The target is a DUF222 domain-containing protein from Actinomycetota.

Target sequence: MSRPAPPSGAAPPAQAFTSDGEVIDLPPLAREICARYRSEFPDEEERYGPVGIEWCLHDNQYLLAWAIQDARDATVVLSDQAVWLAGILKARDFPVARLARNLEIASEVVRSSPALRELADSTSEHLAASAVTVAALP

Starting minibinder sequence: SEEDKIKALALAYISQLREAFGDKEEIRKIYKEALKEFSKLGGEAAEKYYYAVLNEVFEVLASS

Every structure and outcome here comes from computational prediction, and no binding has been measured.

What happens when the starting binder, our first template, takes L35→I and E47→Y together? It comes out far behind in the prediction. L35 on helix 2 rests against the target's D80 and W84, while E47 on helix 3 lies against P7 and W84 and forms salt bridges with R3 and R92. The variant cannot be placed reliably, so we cannot tell whether the branched isoleucine, the bulky uncharged tyrosine or both are responsible.

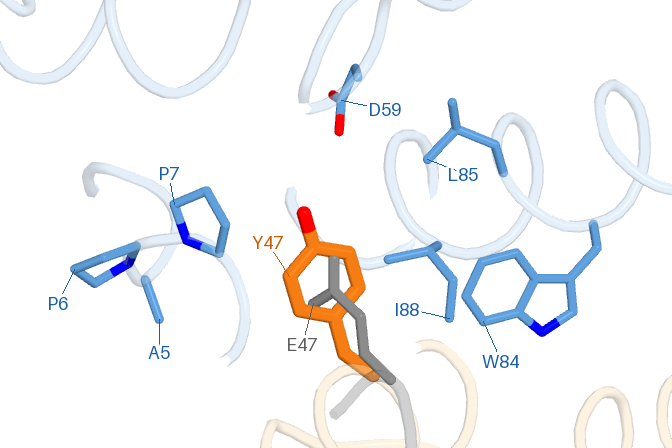
E47→Y near the target's P7, W84 and I88, with the old side chain in gray, the new one in orange and target residues in blue. The close-ups each come from a single predicted structure, whose polar contacts are dashed; the description keeps to bonds found in a majority of the models.

How does the template respond to R28→K with Y51→F? The pair is computed to be unfavorable. On helix 2, lysine touches the target's T75 as arginine did. On helix 3, phenylalanine keeps the tyrosine's place among the target's H58, Y62, W66 and W84, although the binder's N55 no longer leans on Y62. The missing hydroxyl or guanidinium may matter, but such similar contacts do not settle it.

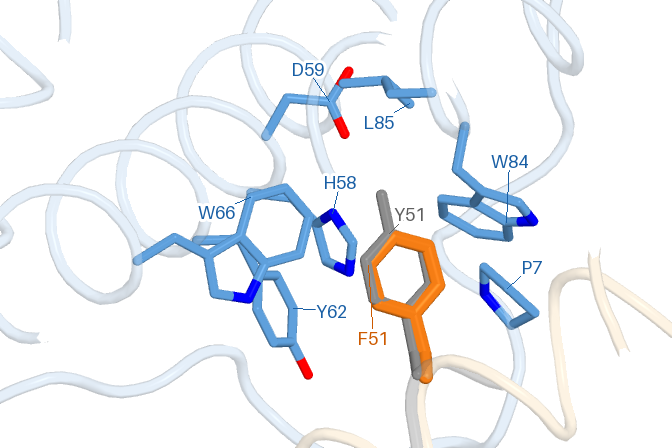
Y51→F among the target's H58, Y62, W66 and W84.

What about F38→D on helix 2? This change is computed to be strongly unfavorable. F38 only grazes the target's W84, yet with aspartate there the complex has no dependable arrangement. The ring may support the binder's own fold, a job that a small charged group would do poorly.

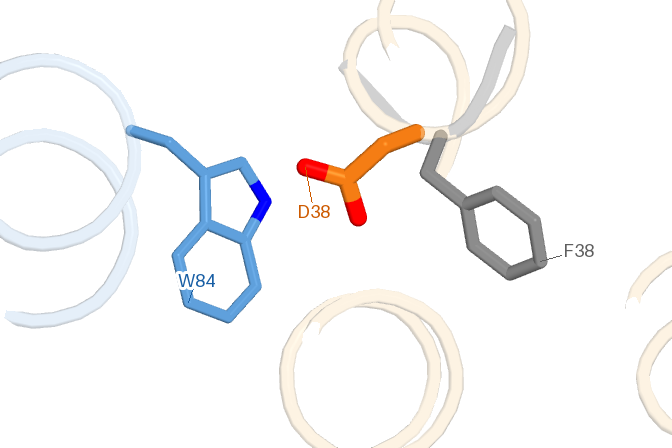
F38→D beside the target's W84, with the variant laid onto the earlier design's pose.

Does K24→H, also on helix 2, make a difference? It comes out about level in the prediction. The lysine's salt bridge with the target's D73 becomes a hydrogen bond from histidine, while the binder's Y51 and N55 lose packing against the target's W66 and Y62, respectively. A polar partner for D73 seems sufficient here, and the template keeps its lysine.

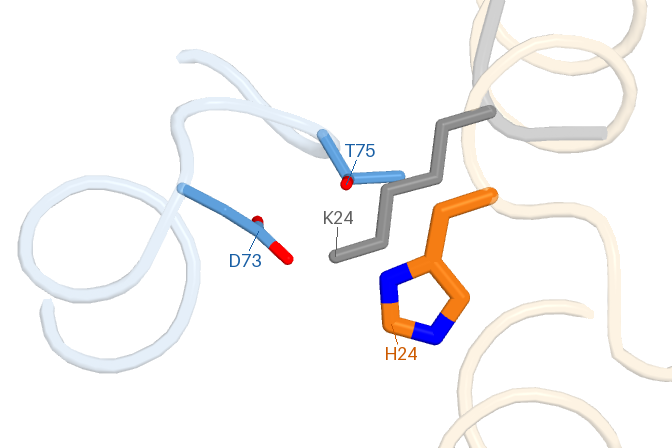
K24→H near the target's D73 and T75.

What does E47→Q do on its own? The variant falls far behind in the prediction. Glutamine has nearly the shape of glutamate but no charge, so it cannot form the salt bridges with the target's R3 and R92, and no trustworthy placement emerges. This suggests that, for a polar side chain at this position, the negative charge matters.

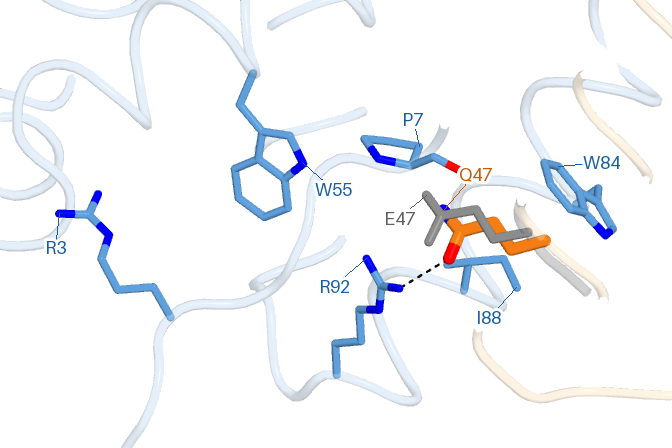
E47→Q near the target's R3, W84 and R92.

And L11→E, on helix 1? It comes out ahead in the prediction and becomes the template. Neither leucine nor glutamate makes lasting contact with the target. Elsewhere, the binder's K24 comes close to the like-charged R72 of the target, and its N55 stops leaning on the target's Y62, neither of which explains a gain. An effect on the binder's own helices or overall charge is possible.

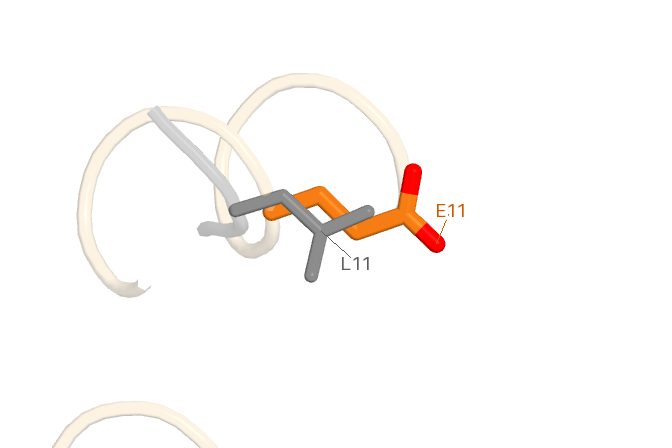
L11→E, with no target residue close enough to be drawn.

Where do R28→E and Y50→R take this template? Together they are computed to be strongly unfavorable. R28 hydrogen-bonds to the backbone of the target's A74 and lies along T75. Y50, on helix 3, hydrogen-bonds to the target's Q81 and rests against both Q81 and W84. One change reverses a charge and the other trades a ring for a flexible cation, but with no reliable structure for the variant, their effects cannot be separated.

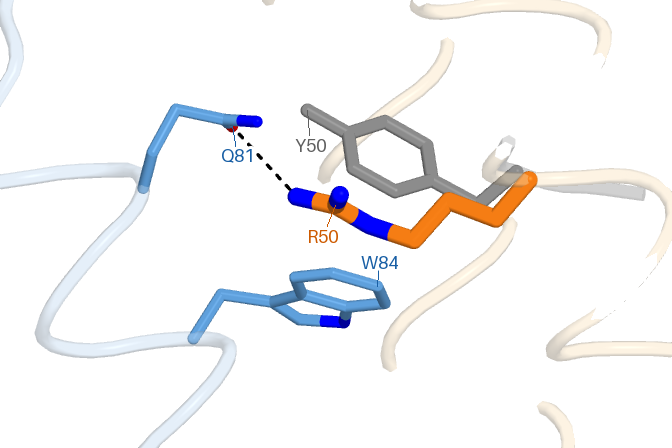
Y50→R beside the target's Q81 and W84.

What if the only change is R28→Y? The design comes out far behind in the prediction. Tyrosine still touches the target's T75 but loses the hydrogen bond to the A74 backbone. The binder's Y51 also leaves the target's P7, while its F58 gains contact with Y62. Arginine's reach and its several hydrogen-bond donors may suit this target loop better than a rigid ring.

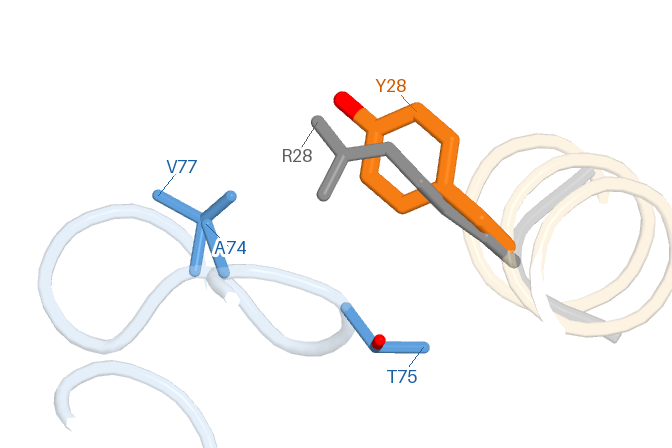
R28→Y near the target's A74, T75 and V77.

How does Y31→R fare, a turn further along helix 2? It is computed to be favorable and is carried forward. Like the tyrosine, arginine lies against the target's V76 and hydrogen-bonds to Q81, but it adds a salt bridge with D80 and a hydrogen bond to the T75 backbone. The binder's K24, L54 and F58 also gain packing against the target's T75, Q81 and V76, respectively. Arginine probably fits because its stem covers the valine while its charged tip serves the polar groups around it.

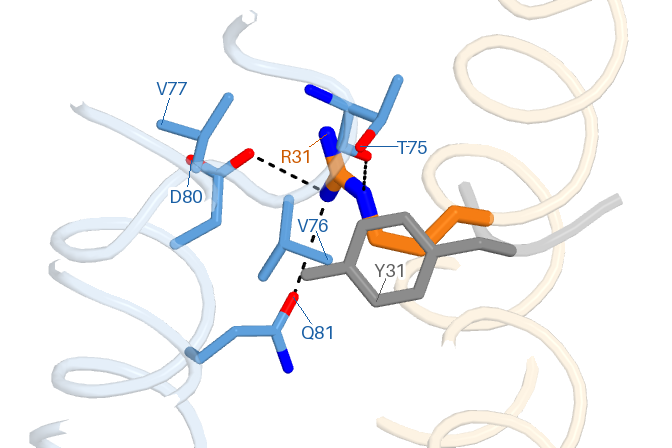
Y31→R among the target's T75, V76, D80 and Q81.

What follows from making both K24→R and R31→K? The prediction puts the pair far behind. R24 keeps the salt bridge with the target's D73, but loses T75 and sits near the positive R72. K31 touches the target's V76 and hydrogen-bonds to its backbone, yet gives up the links to T75, D80 and Q81. The shorter lysine's lost network is a plausible cause, though neither change is tested alone.

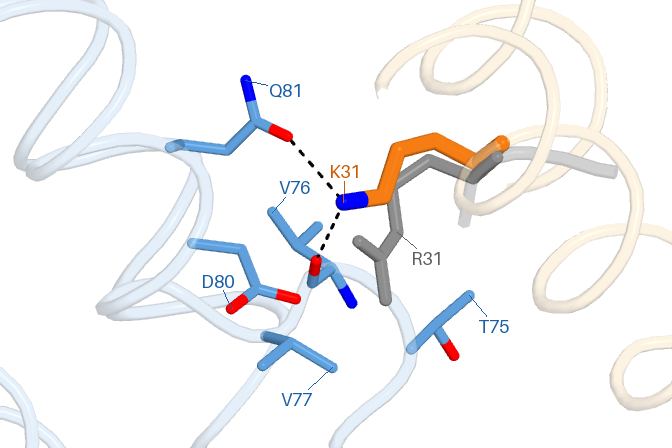
R31→K near the target's T75, V76, D80 and Q81.

What does A52→L bring to helix 3? It is computed to be roughly neutral, and the template stays as it is. Alanine has no regular contact with the target, and the longer leucine just brushes the target's A10. Meanwhile the binder's L54 loses touch with the target's Q81. So light a new contact seems to add little.

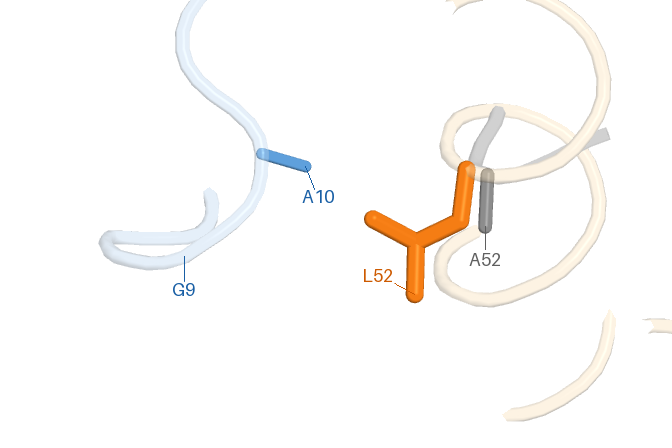
A52→L near the target's G9 and A10.

Does reversing a charge on helix 2 with K36→E matter? The variant comes out about even in the prediction and is not kept. Neither side chain holds a contact with the target, although the binder's R31 slips away from the target's V76. Position 36 probably faces solvent, where either charge is comfortable.

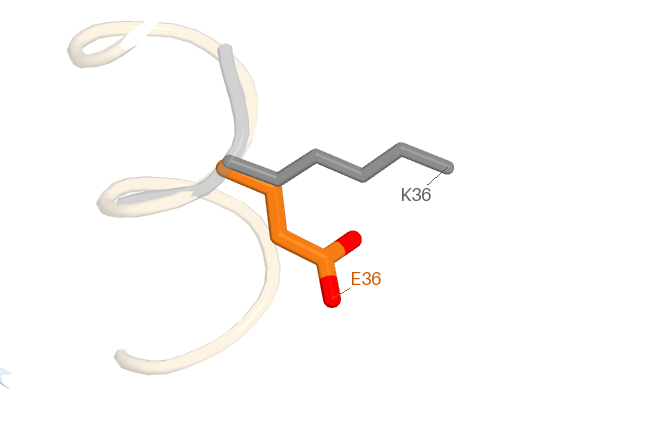
K36→E, with no target residue close enough to be drawn.

And what of I14→K on helix 1? This too is computed to be about neutral, leaving the template unchanged. Isoleucine and lysine both stay clear of the target, and the other contacts hold. The position apparently accepts either a hydrophobic or a charged side chain.

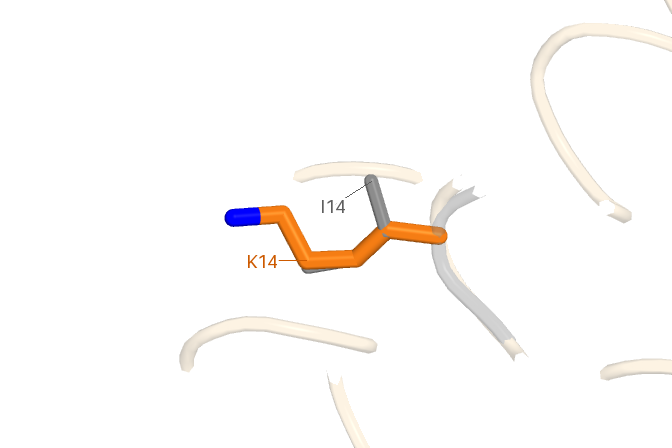
I14→K, with no target residue close enough to be drawn.

How do E47→I and L54→V work out together on helix 3? They finish level with the template in the prediction and are not carried forward. Isoleucine keeps the glutamate's contacts with the target's P7, W84 and I88, and the salt bridge with R92 passes to the binder's E44. The smaller valine holds on to the target's W66 but loses Q81. Position 47 can therefore do without a charge in this setting, perhaps because isoleucine suits the hydrophobic surroundings while a neighbor attends to R92.

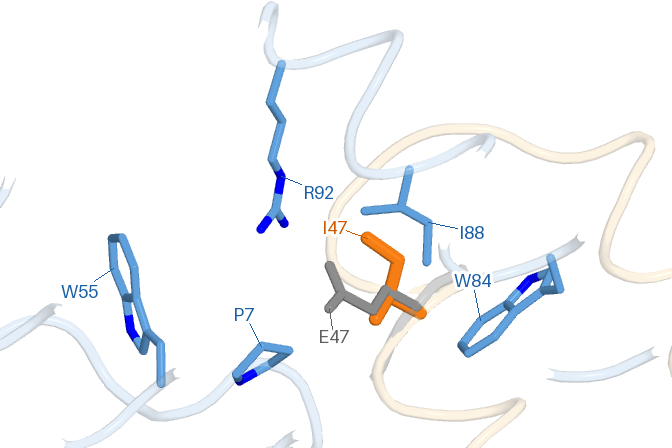
E47→I among the target's P7, W84, I88 and R92.

What happens with E47→K? It is computed to be strongly unfavorable. Lysine finds a salt bridge with the target's D59 and touches W84, L85 and I88, but it puts a positive charge near R92, glutamate's former partner. The binder shifts, and on helix 2 its K24 and R28 both lose the target's T75. The new ion pair seems not to make up for the repulsion and the displacement.

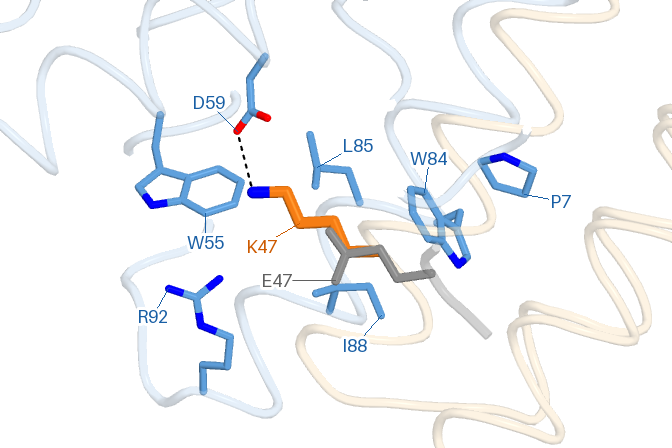
E47→K near the target's D59, W84, I88 and R92.

What do we get from A52→L combined with L54→F? The pair comes out ahead in the prediction and becomes the template. L52 now rests against the target's A10, and F54 keeps the leucine's contacts with W66 and Q81 while also reaching V76. The binder's N55 gains a hydrogen bond to the target's A11 backbone and its F58 meets Y62, although R28 and R31 lose hydrogen bonds to the target's D73 backbone and Q81, respectively. Since A52→L alone was neutral, the gain probably needs the phenylalanine, whose ring may fill this space more fully. Whether it needs L52 as well is untested.

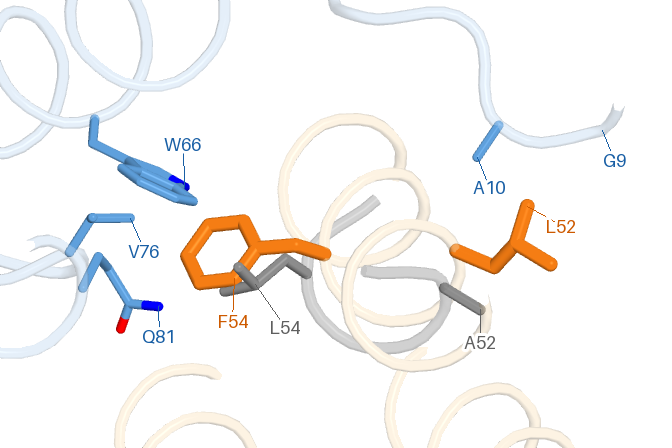
L54→F and A52→L near the target's A10, W66, V76 and Q81.

How does this template take E47→Y by itself? It drops far behind in the prediction. Glutamate here pairs with the target's R3 and R92 and lies against W55, W84 and I88, whereas the tyrosine variant settles into no convincing arrangement. Given that isoleucine was tolerated alongside L54→V, the ring's bulk may be a problem in addition to the lost charge.

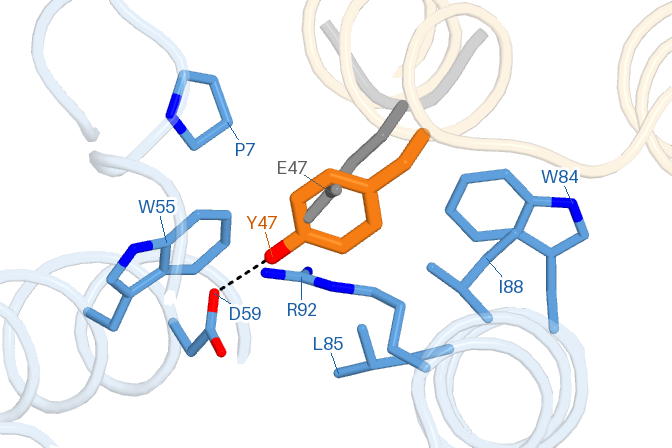
E47→Y near the target's W55, W84, I88 and R92.

What is the effect of L61→F, near the end of helix 3? It is computed to be strongly unfavorable. Leucine sits against the target's Q69 and T75, but phenylalanine keeps no consistent contact. The binder's R28 gains contacts with the target's D73 and A74, while R31 loses its salt bridge with D80, F54 loses V76, and N55 loses its bond to A11. The larger ring may not fit the leucine's niche, unsettling the interface around it.

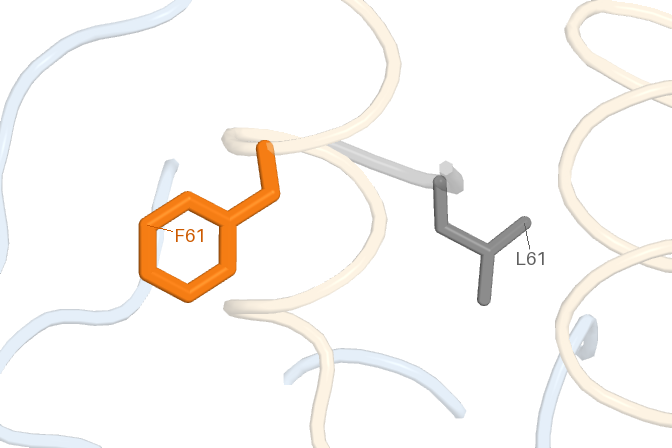
L61→F, with the old binder laid onto the new pose and no target residue close enough to be drawn.

The best design overall carries L11→E, Y31→R, A52→L and L54→F. It comes out far ahead of the start in the prediction, with a confidently modelled interface.

Final sequence: SEEDKIKALAEAYISQLREAFGDKEEIRKIRKEALKEFSKLGGEAAEKYYYLVFNEVFEVLASS

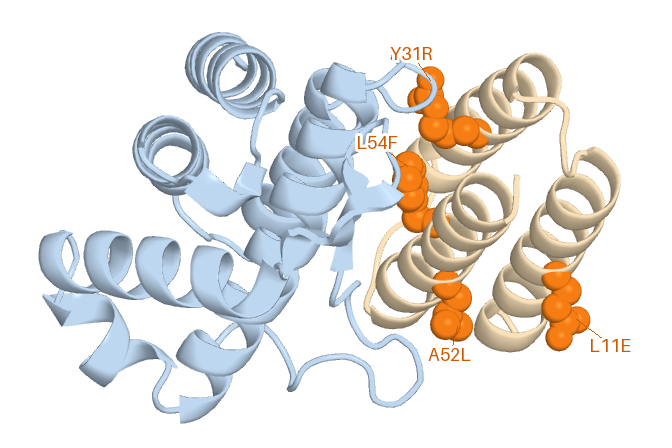
The final complex, with the target in pale blue, the binder in pale orange and the side chains that differ from the start as orange spheres.

What, then, does this target want from a binder? On helix 3, the predictions favor an aromatic face: Y50 at the target's Q81 and W84, Y51 among H58, Y62, W66 and W84, F54 at W66, V76 and Q81, and F58 over P13, Y62, A65 and W66. Around it, the binder's N55 hydrogen-bonds to the target's A11 and Y62, L52 covers A10, and L61 fits against Q69 and T75. Position 47 is best left as glutamate, pairing with the target's R3 and R92, though isoleucine is tolerated in one combination.

On helix 2, they favor a polar partner at 24 for the target's D73, arginine at 28 for the A74 backbone and T75, arginine at 31 for the T75 backbone, V76 and D80, and the retained L35 against D80 and W84. Away from the interface, glutamate is preferred to leucine at 11, while 14 and 36 appear permissive. The predictions weigh against glutamine, lysine or tyrosine at 47, tyrosine at 28, aspartate at 38 and phenylalanine at 61.